Fitting a nanobody to a DUF4279 domain protein from Nonomuraea

A surface rich in carboxylates poses a chemical problem: its charges are comfortable in water, and a binder that covers them must make up for the water it displaces. The site on this target, a DUF4279 domain-containing protein from Nonomuraea, mixed glutamates and aspartates with an arginine and scattered nonpolar patches, across helices, strands and loops.

Target sequence: MRIEHSATLRIMSDVHSPIEISEALGVRPSAVTHTGDWELEASAHGNEASLEELIRAVTDPLLGLADKLASLASQGATIELHLTRDLLGPGAGALCFMLDAPVIKLLGEVGAEVWIDEYDEVEWERNAHTPSA

Starting nanobody (VHH), 119 residues: QVQLVESGGGLVQAGGSLRLSCAASGSIENVISEGWYRQAPGKQRELVATIYSNGYTKYADSVKGRFTISRDNAKNTVYLQMNSLKPEDTAVYYCRHLGLRGGTVTAYWGQGTQVTVSS

Predicted structure:
Amino acid sequence: MRIEHSATLRIMSDVHSPIEISEALGVRPSAVTHTGDWELEASAHGNEASLEELIRAVTDPLLGLADKLASLASQGATIELHLTRDLLGPGAGALCFMLDAPVIKLLGEVGAEVWIDEYDEVEWERNAHTPSA
Amino acid sequence: QVQLVESGGGLVQAGGSLRLSCAASGSIENVISEGWYRQAPGKQRELVATIYSNGYTKYADSVKGRFTISRDNAKNTVYLQMNSLKPEDTAVYYCRHLGLRGGTVTAYWGQGTQVTVSS
């Protein structure tokens, strides 16, 4: 079974640059998008890490910073936790994850939304051997 | 290069106790979690206990109340205290550390230590 996971905590702002966000939080981003969004990202191949562990990787650096994040949000920043699954092979398993209490508390205090995307390449690979009529 | 070395396994009678240790022989940047997994013959490897970098712990239901995971930061060592051992706890126990570098999560595994609980 081939699955790739990622978790991304993203801060989007028209007011603060990524440098200003880093300074406000005392945390450097792992990436900045081409549109200027501040991100912490963690990804894993296969079953090397659970989705829960990836979520903790991008939220734990921000535990204890809820007031600073809430301040950014009150000034117009949008905060998201984005979860991605890529189903790259046959026999993909069920989606199963949970948000631990510390994570729920952080996300709630800062007004963050959770987004889940799943991309299924298994159907594409199957259809590649069945030409259209 | 990081190596994890487990110690403290062995043969023990049911109801007994063992303490497993896991020491890292290098540094792992941005540790997300440290934990213990076990694998009995013919079974899949299963989570036993995890400790996250902020101290939050999680346990498999089968070991709650009997096993305790802990970390000694001064020794850079993670422990699993196993009390009230049962024959069902017989397995190879593996230490795992999970690190984050540049957005990529890397799992580091020890070689395993055998725990055998006789009735």
């Amino acid at each position: 079974m081939r699955i790739e996971h990622s978790a991304t905590l993203r801060i989007m702002s028209d007011v603060h640059s990524p440098i200003e966000i880093s300074e406000a939080l005392g945390v450097r981003p792992s990436a900045v998008t081409h549109t200027g969004d501040w991100e912490l990202e963690a990804s894993a191949h296969g079953n090397e890490a659970s989705l829960e562990e990836l979520i903790r990787a991008v939220t734990d650096p921000l535990l204890g910073l809820a007031d600073k994040l809430a301040s950014l949000a009150s000034q117009g920043a949008t905060i998201e936790l984005h979860l991605t699954r890529d189903l790259l092979g046959p026999g993909a398993g069920a989606l199963c994850f949970m948000l631990d209490a510390p994570v729920i508390k952080l996300l709630g205090e800062v007004g963050a939304e959770v987004w889940i995307d799943e991309y299924d390449e298994v159907e594409w690979e199957r259809n590649a051997h069945t030409p259209s009529a | 290069q990081v190596q994890l070395v487990e110690s403290g396994g062995g043969l023990v009678q049911a109801g007994g106790s063992l303490r497993l240790s896991c020491a890292a022989s290098g540094s792992i940047e941005n540790v997300i979690s440290e934990g213990w997994y076990r694998q009995a013959p013919g079974k899949q490897r299963e989570l036993v206990a995890t400790i996250y970098s902020n101290g939050y712990t999680k346990y498999a239901d089968s070991v709650k109340g009997r096993f305790t995971i802990s970390r000694d930061n001064a020794k850079n060592t993670v422990y699993l205290q196993m009390n009230s051992l049962k024959p069902e706890d017989t397995a190879v126990y593996y230490c795992r550390h999970l690190g984050l570098r540049g957005g990529t999560v890397t799992a580091y595994w020890g070689q395993g230590t055998q725990v055998t609980v006789s009735s």

Every structure and outcome here came from prediction, and none was measured. Residues are numbered sequentially along each chain, not by an antibody scheme.

At the start, the binder's CDR1 met target E53 and A57, while CDR2 covered target E52, E53, R56, M98, D100 and P102. CDR3 formed a salt bridge to target E53 and paired its backbone with that of target S43. Each round made substitutions in the incumbent, the best design so far.

Round 1. S53I replaced a CDR2 serine that only grazed target D60. Within the binder, the change did not appreciably alter predicted affinity. Isoleucine made the same marginal contact, suggesting that its extra carbon found little to rest against. The starting design remained the incumbent.

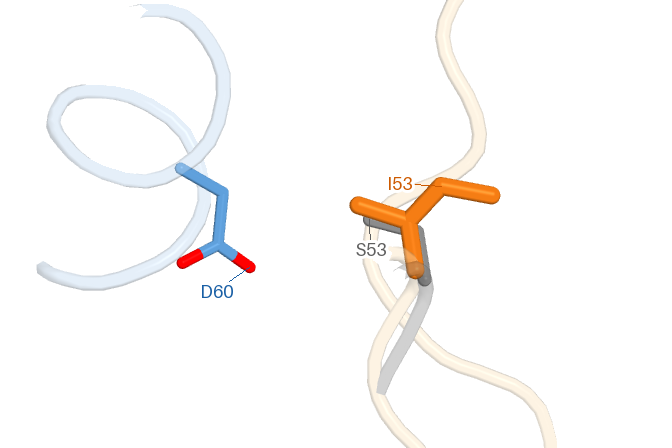
Binder S53I beside target D60, with the old side chain in gray, the new one in orange and the target in blue. Throughout, dashed lines are the polar contacts of just the one model drawn; only those that persist from model to model count as bonds in the text.

Round 2. K58F replaced a CDR2 lysine that lay against target E52 and M98 and formed a salt bridge with the glutamate. In silico, it lowered affinity, and lysine stayed. The variant could not be placed confidently on the target. A phenyl ring cannot supply a carboxylate's counter-charge, which probably contributed to the loss.

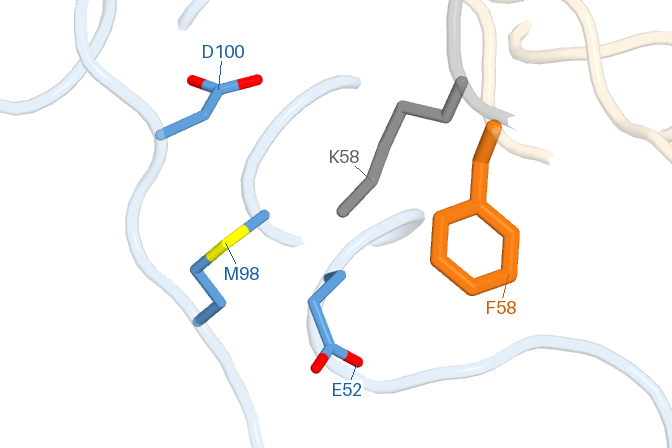
Binder K58F with target E52, M98 and D100.

Round 3. G103H added a side chain to a CDR3 glycine whose backbone hydrogen-bonded to target S43. It was expected to leave affinity about the same and was not kept. Histidine preserved the backbone bonding, touched target S30 and E41, and hydrogen-bonded to the latter, while the backbone of binder A107 gained a bond to target E48. These additions may only have repaid the cost of removing water from polar groups.

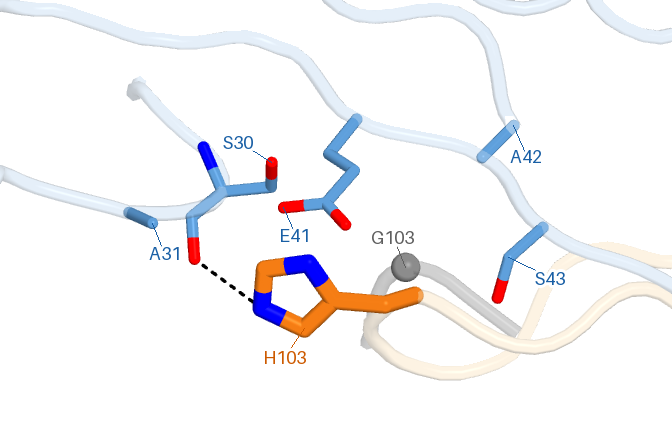
Binder G103H with target S30, E41, A42 and S43.

Round 4. G103T changed the same glycine, still bonded to target S43. Predicted binding was better than the incumbent's, and the substitution was carried forward. Threonine retained the backbone pairing and rested against target E41. Since histidine had also reached that glutamate, a likelier explanation was the preference of β-branched threonine for the extended backbone that suits pairing with a strand.

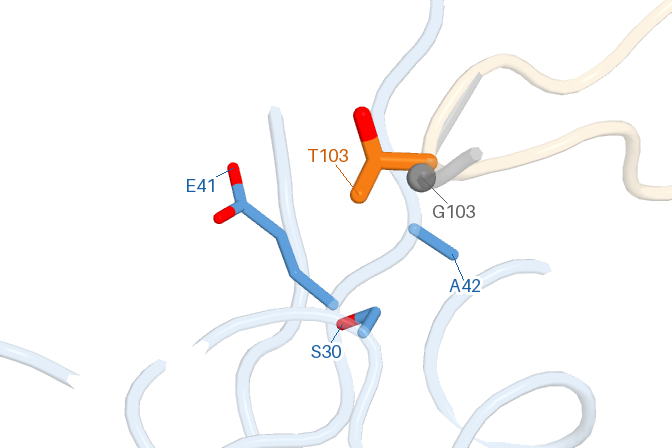
Binder G103T with target S30, E41 and A42.

Round 5. I32H+R96N+L98N+T103F altered CDR1 and CDR3. Binder I32 had touched target A57, and binder R96 had formed the salt bridge to target E53. Binder L98 had covered target A49 and E53, and binder T103 had met target E41 and S43. The combination sharply decreased modelled affinity and was discarded. No reliable arrangement of the complex emerged. Losing a charge pair along with nonpolar packing was a plausible cause, but no single substitution could be blamed.

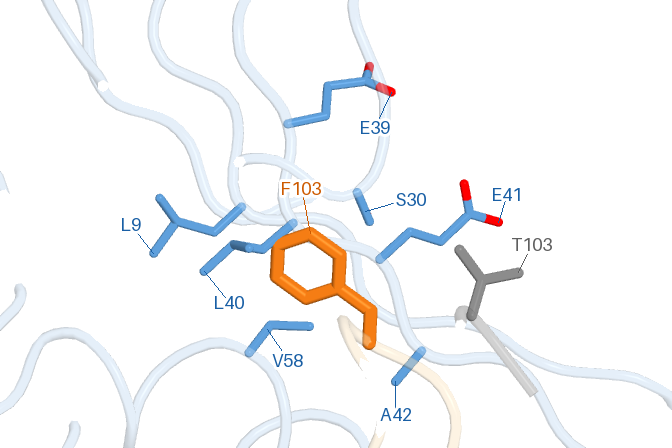
Binder T103F near target S30, L40, E41 and A42, with the variant laid onto the earlier design's pose.

Round 6. I32N+Y52L+R96M+L98Y again changed the binder residues facing target A57, E53 and A49, along with a CDR2 tyrosine that lay against target E53 and R56. In silico, affinity fell steeply, and the incumbent stood. The nanobody docked differently: its N32 met target V27, its L52 met target P61, and its Y98 met target A57 and D60, while its M96 had no stable partner. Stripping away several neighbors of target E53 may have undermined the original orientation.

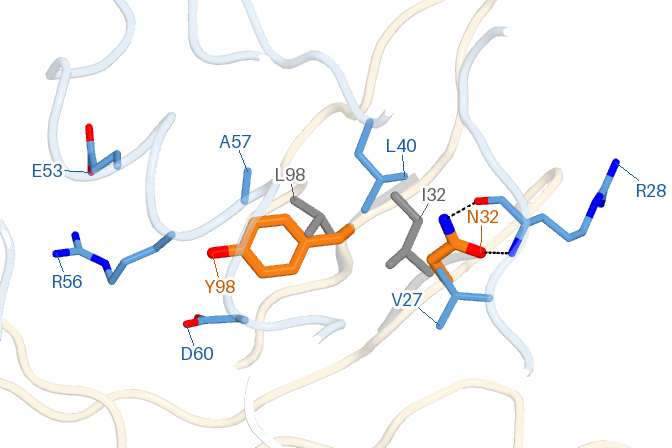
Binder L98Y and I32N with target V27, A57 and D60, with the old binder laid onto the new pose.

Round 7. N54W replaced a CDR2 asparagine that hydrogen-bonded to target R56 and touched target L63. It was expected to lower affinity and was dropped. Tryptophan lost those contacts and leaned on target D60 instead. A bulky ring beside a carboxylate was probably a poor exchange for a polar partner to the arginine.

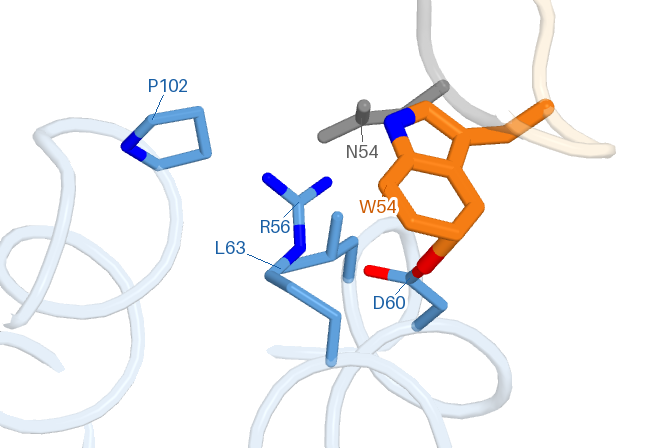
Binder N54W with target R56, D60, L63 and P102.

Round 8. V105A trimmed a CDR3 valine that paired with the backbone of target S43 and nestled against target S43 and L54. Computed binding surpassed the incumbent's, so V105A joined G103T. Alanine gave up the packing but kept the backbone bond. Elsewhere, binder K58 gained a salt bridge to target D100, and binder R96 a hydrogen bond to the backbone of target E48. The smaller side chain may have let the nanobody settle more favorably.

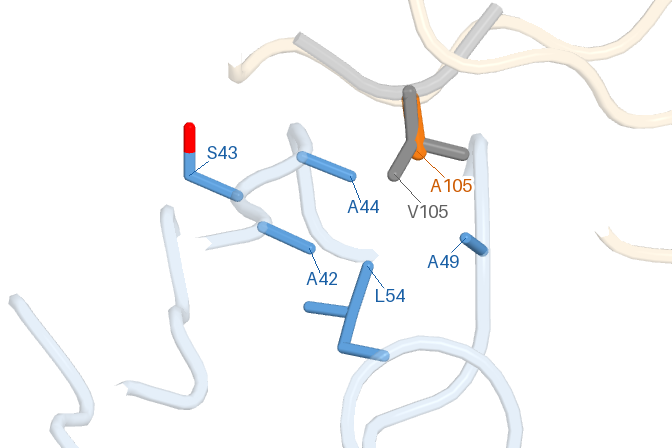
Binder V105A with target A42, S43, A49 and L54.

Round 9. Y52Q replaced the CDR2 tyrosine, which in this incumbent rested on target R56. The change decreased predicted affinity, and tyrosine was retained. Glutamine still touched the arginine, and binder N54 gained a hydrogen bond to target D60, so the contacts alone did not explain the loss. An aromatic face may simply have suited arginine better than a flexible amide did.

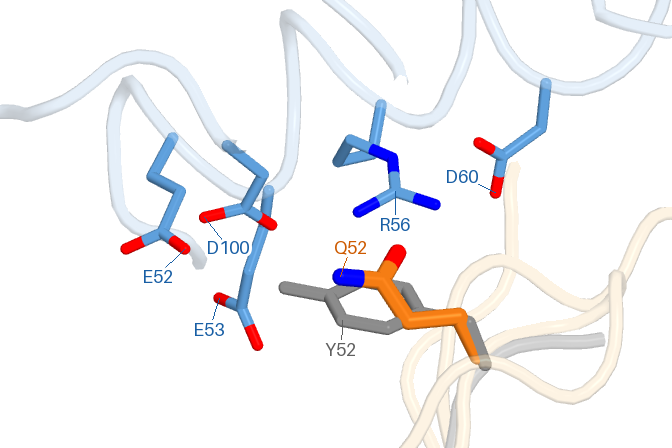
Binder Y52Q with target E52, E53, R56 and D60.

Round 10. S33H+Y52N+T104N+A107K spanned all three CDRs. Binder S33 and T104 had brushed target E53 and S43, respectively. Binder Y52 had rested on target R56, and the backbone of binder A107 had bonded to target E48. In silico, the set greatly lowered affinity and was rejected. It yielded no dependable binding geometry. Removing the tyrosine probably contributed, given round 9, although the other substitutions were not tested separately.

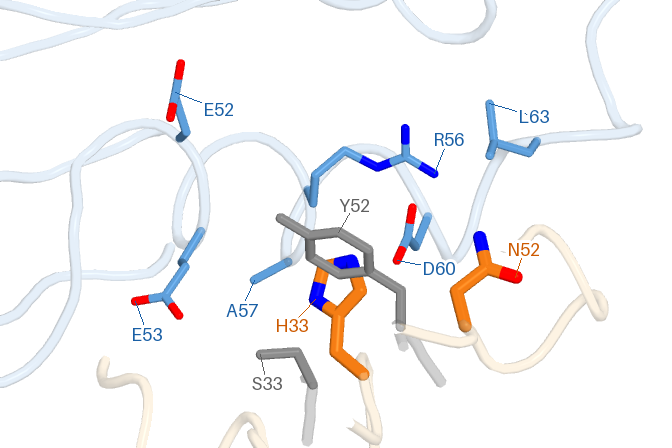
Binder Y52N and S33H with target E52, E53, R56 and A57.

Round 11. S53R changed a CDR2 serine that by then had no persistent target contact. It was expected to leave affinity essentially intact, and the incumbent stayed. Arginine only skimmed target D60 and P61 and formed no salt bridge, so its charge probably remained mostly in water.

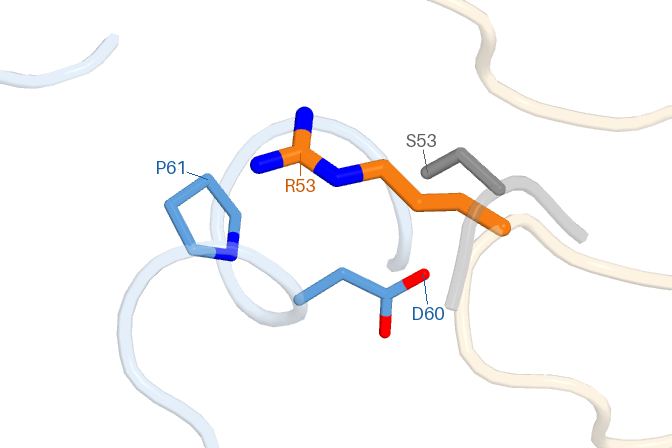
Binder S53R with target D60 and P61.

Round 12. I32V shortened the CDR1 isoleucine that sat on target A57. Predicted binding was on par with that of the incumbent, which was left unchanged. Valine covered the same alanine, suggesting that isoleucine's extra carbon was dispensable.

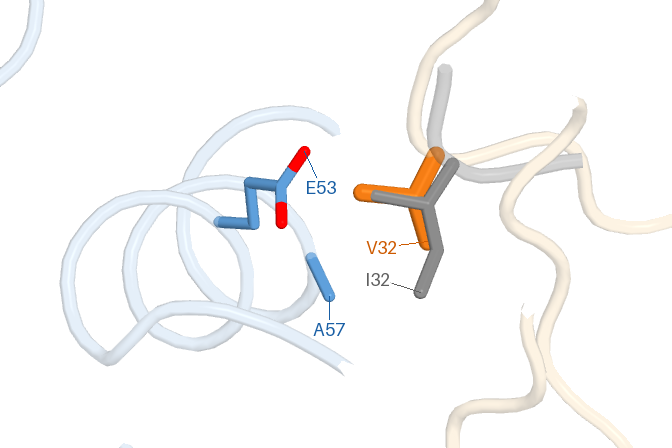
Binder I32V with target E53 and A57.

Round 13. V31L+I32V+E34M+N54D altered CDR1 and CDR2. Binder V31 and E34 had no lasting target contacts, binder I32 sat on target A57, and binder N54 now only grazed target R56, D60 and L63. Together the changes increased predicted affinity, and all were carried forward. Binder D54 formed a salt bridge with target R56 and touched target L63, despite the like charge of target D60 nearby. Binder V32 kept the alanine contact, while binder L31 and M34 found no steady partners. The binder's S53 gained a hydrogen bond to target D60, and its L100 and A107 gained packing against target A57 and E48, respectively, but its K58 lost the bridge to target D100. The new charge pair was a plausible contributor, though N54D was never tested alone.

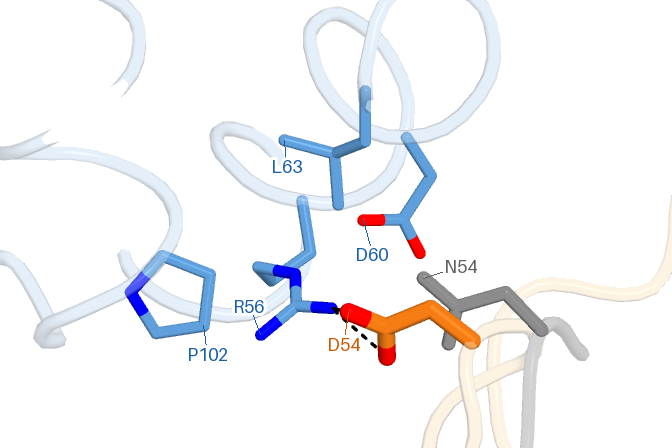
Binder N54D with target R56, D60, L63 and P102.

Round 14. V32E replaced the CDR1 valine resting on target A57. In silico, affinity dropped sharply, and valine stayed. Glutamate pressed against target R56, A57 and D60, bringing its charge close to that aspartate, and binder A107 lost its packing against target E48. Repulsion and the cost of placing a carboxylate over alanine were likely causes. Unlike binder D54, this acid gained no compensating salt bridge.

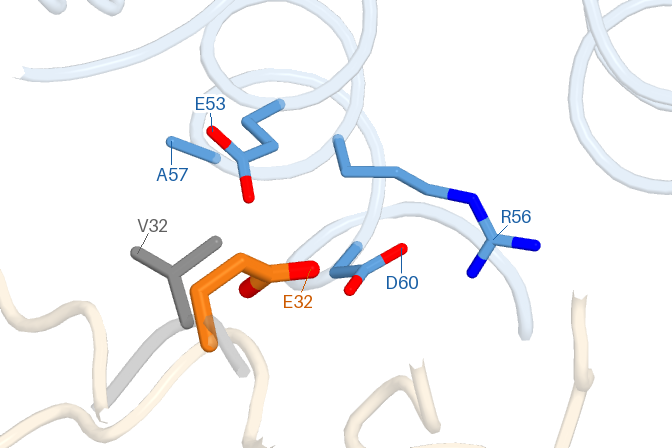
Binder V32E with target E53, R56, A57 and D60.

Round 15. V32K+S53Y+A105K+A107H enlarged residues in every CDR. Binder V32 had covered target A57, and binder S53 had hydrogen-bonded to target D60. Binder A105 had paired with target S43, and binder A107 had both bonded to and rested against target E48. The set was expected to lower affinity greatly and was not adopted. No trustworthy placement was found. Crowding may have outweighed any attraction between the lysines and the acidic surface, but the individual effects could not be separated.

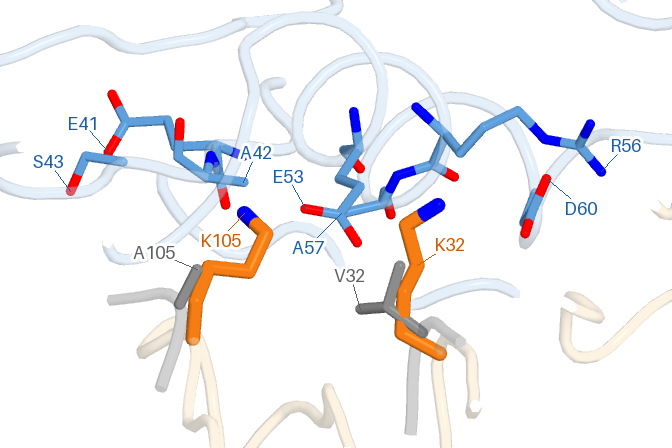
Binder A105K and V32K with target A42, S43, E53 and A57, with the variant laid onto the earlier design's pose.

The best design overall was the incumbent from round 13, carrying V31L+I32V+E34M+N54D+G103T+V105A. Its predicted binding was far better than that of the starting nanobody, and its interface was modelled with confidence.

Final sequence: QVQLVESGGGLVQAGGSLRLSCAASGSIENLVSMGWYRQAPGKQRELVATIYSDGYTKYADSVKGRFTISRDNAKNTVYLQMNSLKPEDTAVYYCRHLGLRGTTATAYWGQGTQVTVSS

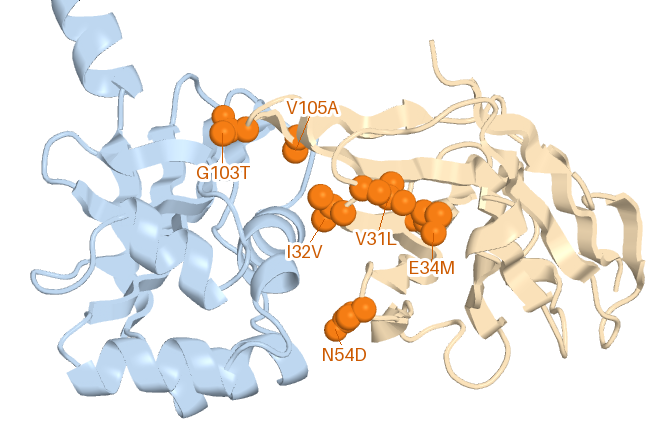
The whole final complex, with the target in pale blue, the binder in pale orange and side chains that differ from the start as orange spheres.

The predictions favored a binder whose charges had specific partners: K58 against target E52, R96 against target E53, and D54 against target R56. Of these, only the lysine was tested by a single substitution to or from that residue. They also favored an aromatic ring at binder position 52, beside the same arginine, and valine or isoleucine at binder position 32, over target A57. Binder Y56, L98 and L100 supplied further packing, though none was varied alone.

Along the target strand at S43, the predictions favored backbone pairing, with threonine at binder position 103 and a small alanine at position 105. Binder position 53 tolerated isoleucine or arginine without benefit. The predictions disfavored an acid at binder position 32, tryptophan at 54, phenylalanine at 58, glutamine at 52, and drastic changes of size or charge at several contact positions at once.